The target is an acetyltransferase.

Target sequence: MAPLAQEVADRFWLDDVIPEVTKRRRLFFAAEYEGKLVGTVQLIIALTPNQPHRCELAKLMVHPRARRLGIGRALVGQAIQRAQELGKMLLTLDTNTGDAGQALYASLGFKEAGVIPDYAWDPDGRARHSTTYMYKYL

Starting binder sequence: FRVFYITFEKDDDSGVYIVNLFEYKDGKVTKTLYYAKTPEEVVEIIKEILPDGYSESTLEVLGKNLKDWEEL

Modelled complex:
Amino acid sequence: MAPLAQEVADRFWLDDVIPEVTKRRRLFFAAEYEGKLVGTVQLIIALTPNQPHRCELAKLMVHPRARRLGIGRALVGQAIQRAQELGKMLLTLDTNTGDAGQALYASLGFKEAGVIPDYAWDPDGRARHSTTYMYKYL
Amino acid sequence: FRVFYITFEKDDDSGVYIVNLFEYKDGKVTKTLYYAKTPEEVVEIIKEILPDGYSESTLEVLGKNLKDWEEL
């Protein structure tokens, strides 16, 4: 069991993270609390050639035991700051309509661009949910 | 808690990987450099940077345990 989990973890870093970060396509931000990884977010900085000014925030995740510590805000704040340092002008994302992430992004100055209904199935597979596209000028 | 991000560079002349660790705490940014000769050595550096539970935390980030993590 432990060797299999280790092998999967190693392949994620070797096959996905290291290549994408080395090619300057993504930055991987993380938060550590009480000796454990409790949050992550990715900043996609190499999109299509006609979009050198835009970056995209993706996969903001916070562990339930670390909720209400401001970790999500800190991760997004650092991603914003890094996007500004890279000379990016537009930061975009999409998030589940009405979920806590939407309120967090609004509090950080993101504006709503629109809602796409029936965007994805809920994790339990019983219904679909909408996504809200948001943006922030940097 | 601490927030960090990692960048990688490969020096084509020497074949050495440079791992740049950027840490944010109390409004300050620190940069630490690590050197590795292989991607496998880079992974060992990442294990030193990441907290306990490296394998489990990585599986959670991959969404293997979605009910235990909140995507925002």
């Amino acid at each position: 069991m432990a060797p299999l989990a280790q092998e999967v973890a190693d392949r994620f870093w070797l096959d996905d993270v290291i290549p994408e970060v080395t090619k300057r396509r993504r930055l991987f931000f993380a938060a550590e609390y009480e000796g454990k990884l409790v949050g992550t977010v990715q900043l996609i900085i190499a999109l299509t050639p006609n979009q050198p000014h835009r970056c995209e925030l993706a996969k903001l995740m916070v562990h339930p035991r670390a909720r209400r510590l401001g970790i999500g805000r800190a991760l997004v704040g650092q991603a914003i700051q890094r996007a500004q340092e890279l000379g990016k002008m537009l930061l975009t994302l999409d998030t589940n309509t009405g979920d806590a992430g939407q309120a967090l992004y609004a509090s950080l100055g993101f504006k709503e661009a629109g809602v796409i209904p029936d965007y994805a199935w809920d994790p339990d597979g019983r219904a679909r949910h909408s996504t809200t596209y948001m943006y922030k000028y940097l | 808690f601490r927030v960090f991000y990692i960048t990688f560079e490969k020096d084509d002349d020497s074949g050495v990987y440079i791992v740049n660790l950027f840490e944010y705490k109390d409004g300050k940014v620190t940069k630490t450099l690590y050197y590795a000769k292989t991607p496998e050595e880079v992974v060992e550096i990442i294990k030193e940077i990441l907290p306990d539970g490296y394998s489990e935390s990585t599986l959670e980030v991959l969404g293997k345990n979605l009910k235990d993590w909140e995507e925002l």

All structures and binding effects here are model predictions, and experiments might show something different.

Y to F at position 5 of the binder: keep or toss, binding-wise?

Result: Either, as predicted binding is unaffected, so the parent (the best design so far) stays. This strand residue still packs against target F29 and R82 but loses its hydrogen bond to R82, suggesting the hydroxyl is dispensable.

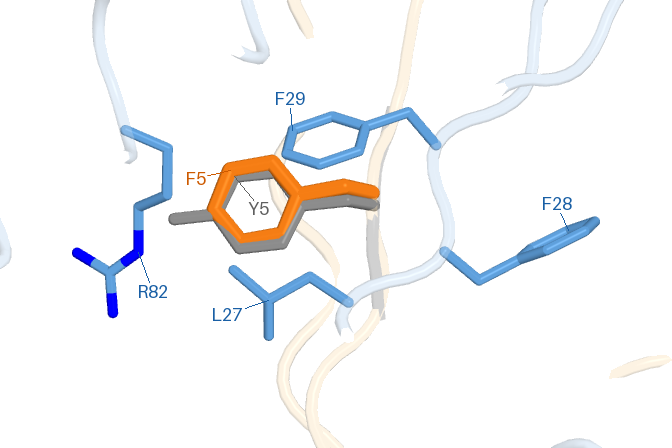
Y to F at position 5, with the old side chain gray, the new one orange and target L27, F28, F29 and R82 blue. These views use one predicted model apiece and draw its polar contacts as dashes; some don't hold up in repeat predictions, and the text doesn't count them.

Does V to I at position 61 make the binder–target association less stable?

Result: No, predicted stability is about the same, and the parent stays. In the binder's second helix, valine touches target L37 and T40. Isoleucine keeps only L37, so its extra carbon finds no new partner.

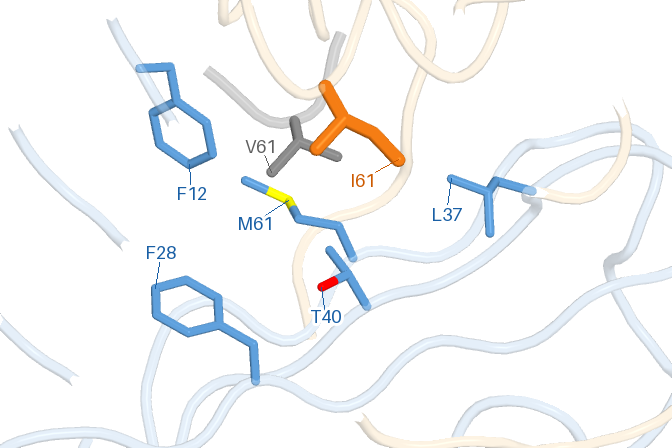
V to I at position 61, near target F28, L37 and T40.

Does V to T at position 61 improve complementarity at the interface?

Result: No, modelled binding is essentially unchanged, and valine remains. Threonine, similarly shaped but polar, has no lasting contact with the target, so valine's packing on target L37 and T40 seems to matter little in this parent.

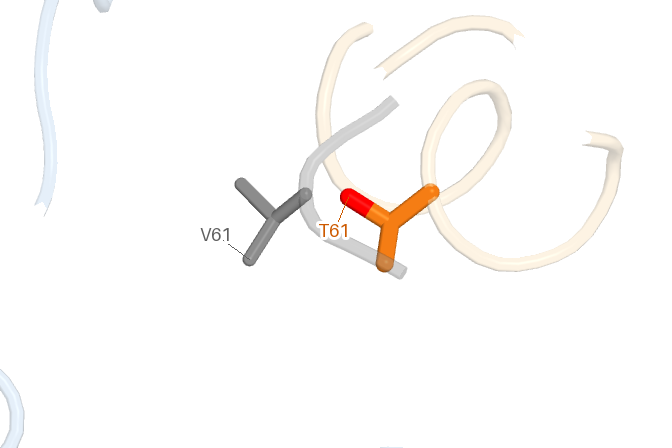
V to T at position 61, with no target residue close enough to draw.

Could Y to L at position 54 give the binder a tighter hold?

Result: No, the predicted hold is looser, and the mutant is dropped. From the second helix, tyrosine lies against target A9 and W13 and hydrogen-bonds to D10. Leucine cannot make that bond, but the mutant's placement is too uncertain to say what it touches.

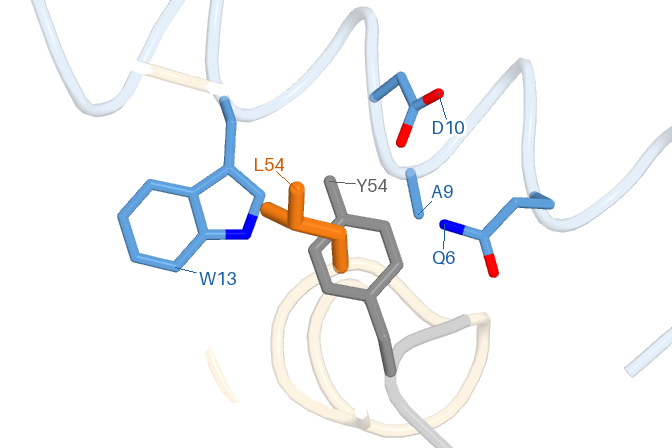
Y to L at position 54, near target A9, D10 and W13.

Consider F to I at position 8. Does it raise, lower or preserve binding?

Result: It raises predicted binding greatly, and this mutant becomes the parent. Both side chains, on the binder's first strand, meet target I18, V21 and T22, so the contacts alone don't explain the gain. The smaller isoleucine, a good strand former, may fit this helical surface more comfortably. Elsewhere, binder Y5 picks up target L27, and binder Y54 bonds to the backbone of target D10.

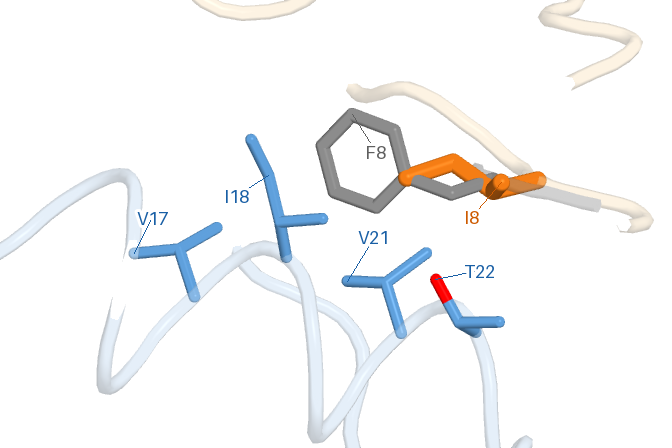
F to I at position 8, near target I18, V21 and T22.

D to P at position 68: keep or toss?

Result: Either, with predicted binding unaffected, so the parent stands. Aspartate only grazes target P64, and proline only grazes target P123. Such a peripheral loop position apparently tolerates losing both charge and flexibility.

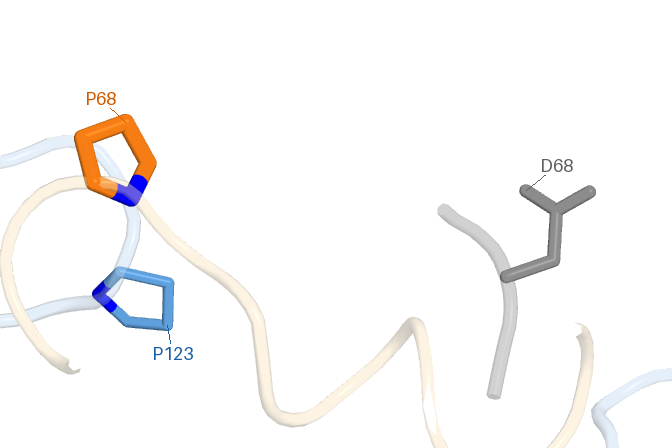
D to P at position 68, near target P123.

Does D to Q at position 52 make the association less stable?

Result: No, computed stability hardly moves, and aspartate stays. Both versions of this loop residue rest against target G35 and K36 and share a backbone hydrogen bond with G35, which needs no particular side chain.

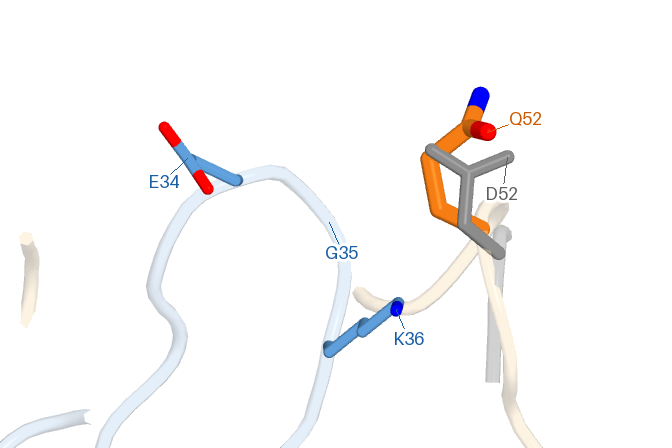
D to Q at position 52, near target G35 and K36.

Does E to K at position 60 improve complementarity?

Result: No, predicted binding worsens, and the substitution is discarded. Glutamate, in the second helix, just brushes target H63, while lysine settles against target L37. Meanwhile, binder I8 loses target T22 and binder Y5 loses target L27. These shifts, or the charge reversal, may outweigh the new contact.

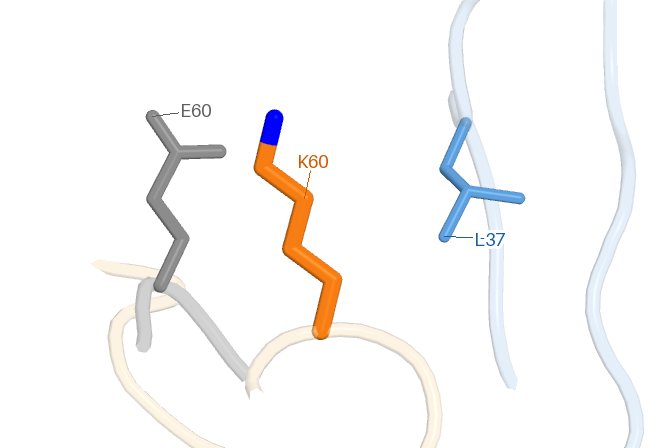
E to K at position 60, near target L37.

Could V to N at position 61 tighten the hold?

Result: No, the modelled hold is far looser, so valine stays. Asparagine gives up the packing on target L37 and T40. Threonine did so harmlessly in the earlier parent, so lost contact is an incomplete explanation. Asparagine's greater polarity and poor fit in helices may add to the cost.

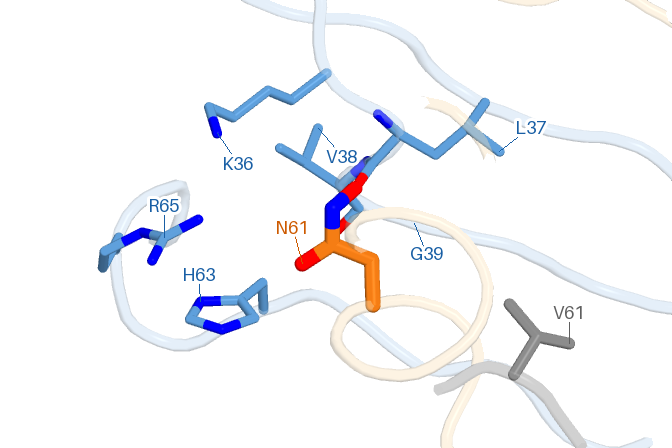
V to N at position 61, near target L37, V38 and G39.

Consider F to W at position 1. Does it raise, lower or preserve binding?

Result: It lowers predicted binding sharply and is rejected. At the binder's tip, tryptophan keeps phenylalanine's contacts with target Y33, L69, I71 and A74, even adding a hydrogen bond to the L69 backbone. That doesn't account for the drop, though the larger ring may crowd this hydrophobic site.

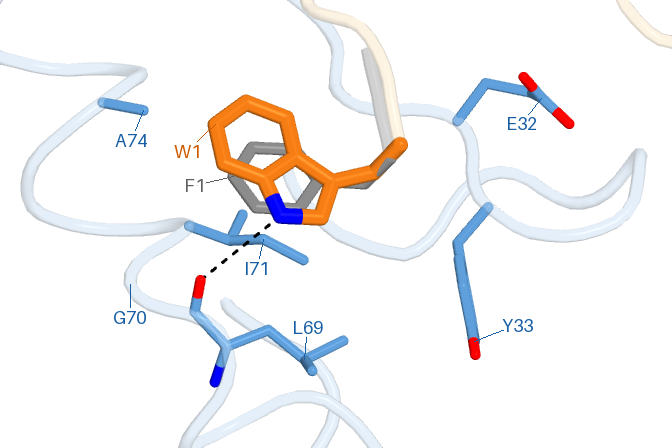
F to W at position 1, near target Y33, L69, I71 and A74.

Y to W at position 54: keep or toss?

Result: Toss, because predicted binding worsens. Tryptophan still packs on target A9 and W13, but tyrosine's hydrogen bonds to target D10 and the nearby backbone disappear. Together with the leucine mutant, this suggests the site wants the hydroxyl as well as hydrophobic bulk.

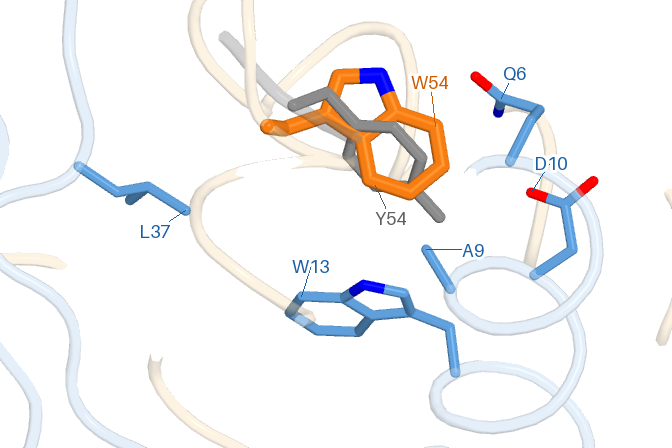
Y to W at position 54, near target A9, D10 and W13.

Does E to V at position 70 make the association less stable?

Result: No, expected stability is similar, and the parent is retained. This loop residue trades a salt bridge with target R67 for a backbone hydrogen bond with target V62. Either the exchange is even or the salt bridge contributes little.

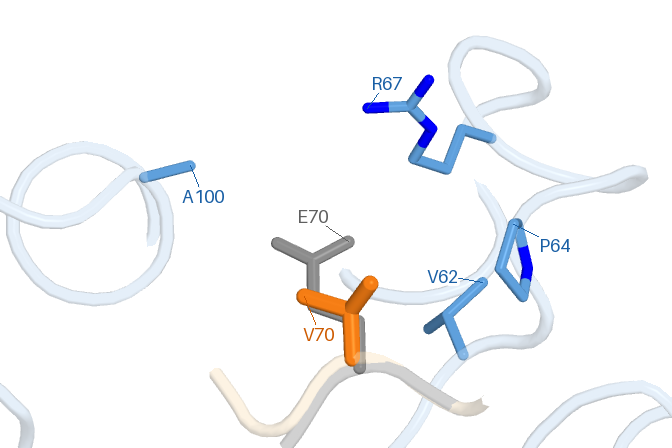
E to V at position 70, near target V62 and R67.

Does F to Y at position 4 improve complementarity?

Result: No, predicted binding is much worse, so phenylalanine remains. This strand residue keeps its packing and backbone hydrogen bond with target A30 but loses contact with target E32. The added hydroxyl finds no bonding partner on the target and may be costly to bury.

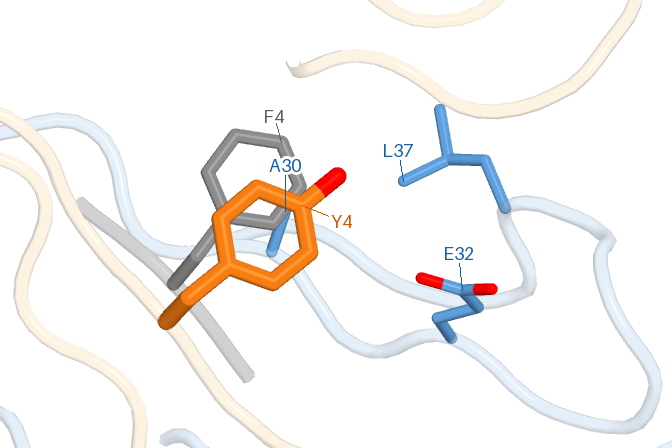
F to Y at position 4, near target A30, E32 and L37.

Could V to I at position 61 tighten the hold now that the parent carries I8?

Result: Yes, the predicted hold is tighter, and this mutant becomes the parent. Where valine touches target L37 and T40, isoleucine now reaches target W13, F28, A30 and L37, a broad, nonpolar patch. The same substitution was neutral before, so I8 may seat the binder in a way that lets the longer side chain reach in.

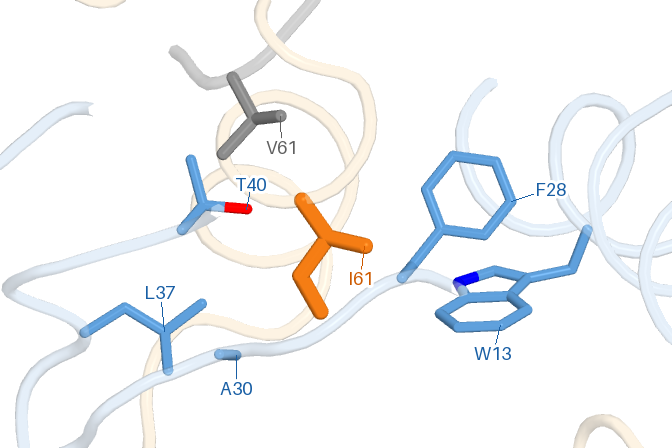
V to I at position 61, near target W13, F28, A30 and L37.

Consider W to T at position 69. Does it raise, lower or preserve binding?

Result: It lowers computed binding greatly, and tryptophan stays. From the binder's final loop, the big ring spans target L37, V38, G39, M61, V62 and H63. Threonine holds on to none of these, and the binder shifts position, suggesting that tryptophan anchors it.

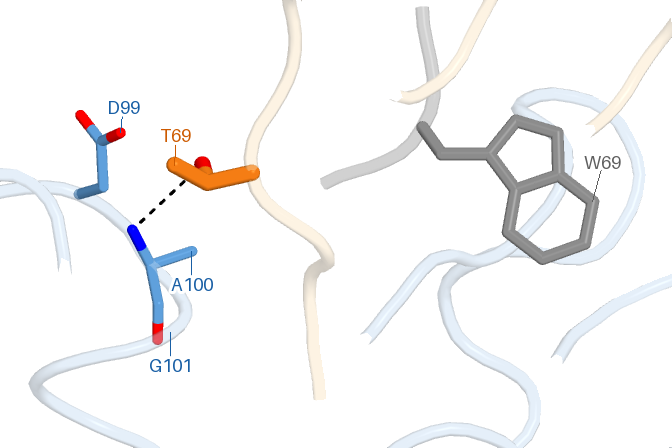
W to T at position 69, near target D99, A100 and G101.

I to T at position 8: keep or toss?

Result: Toss, as predicted binding falls steeply. Threonine gains a hydrogen bond to target T22 but loses isoleucine's packing on target I18, V21 and T22. Both residues branch near the backbone, so branching alone seems insufficient without enough hydrophobic surface.

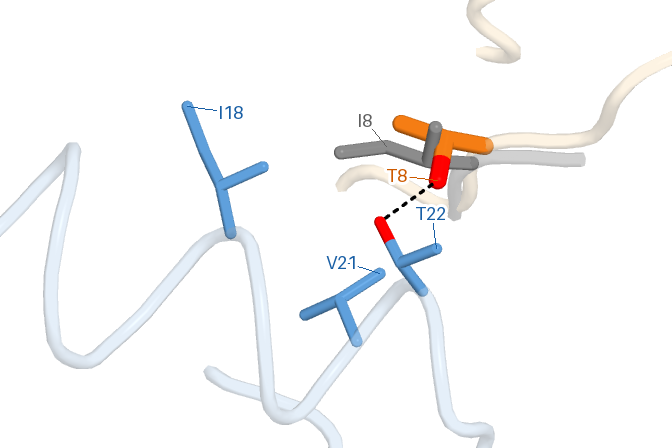
I to T at position 8, near target I18, V21 and T22.

Does L to Y at position 62 make the association less stable?

Result: Yes, it is predicted to be less stable, and the parent stands. Leucine, in the second helix, nestles against target F12, V17 and F28 while its backbone bonds to target Q42. Tyrosine keeps only F12, and neighbouring binder I61 loses target F28. The ring is probably too bulky for this spot.

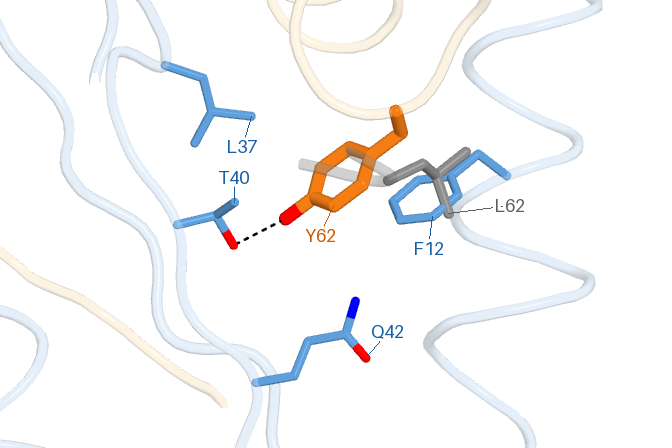
L to Y at position 62, near target F12, L37, T40 and Q42.

The best design carries F to I at position 8 and V to I at position 61, and is predicted to bind far better than the starting binder.

Final sequence: FRVFYITIEKDDDSGVYIVNLFEYKDGKVTKTLYYAKTPEEVVEIIKEILPDGYSESTLEILGKNLKDWEEL

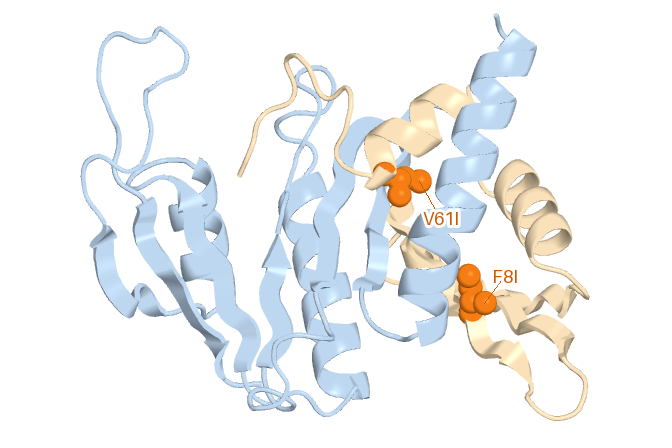
The final complex, with the target pale blue, the binder pale orange and the substituted side chains as orange spheres.

For this target, the predictions favor closely fitted hydrophobic side chains. Along the binder's opening stretch, that means phenylalanine at positions 1 and 4, and isoleucine at 8 against target I18, V21 and T22. In the second helix, they favor tyrosine at 54 for its ring and its bonds to target D10, isoleucine at 61 when paired with I8, and leucine at 62 against target F12, V17 and F28. The final loop wants tryptophan at 69.

Positions 5, 52, 68 and 70 tolerate the substitutions tried. The predictions argue against larger rings at 1, 4, 54 and 62, leucine at 54, threonine at 8 or 69, asparagine at 61 and lysine at 60. They also caution against trusting a new hydrogen bond on its own, since those gained at positions 1 and 8 both come with much weaker predicted binding.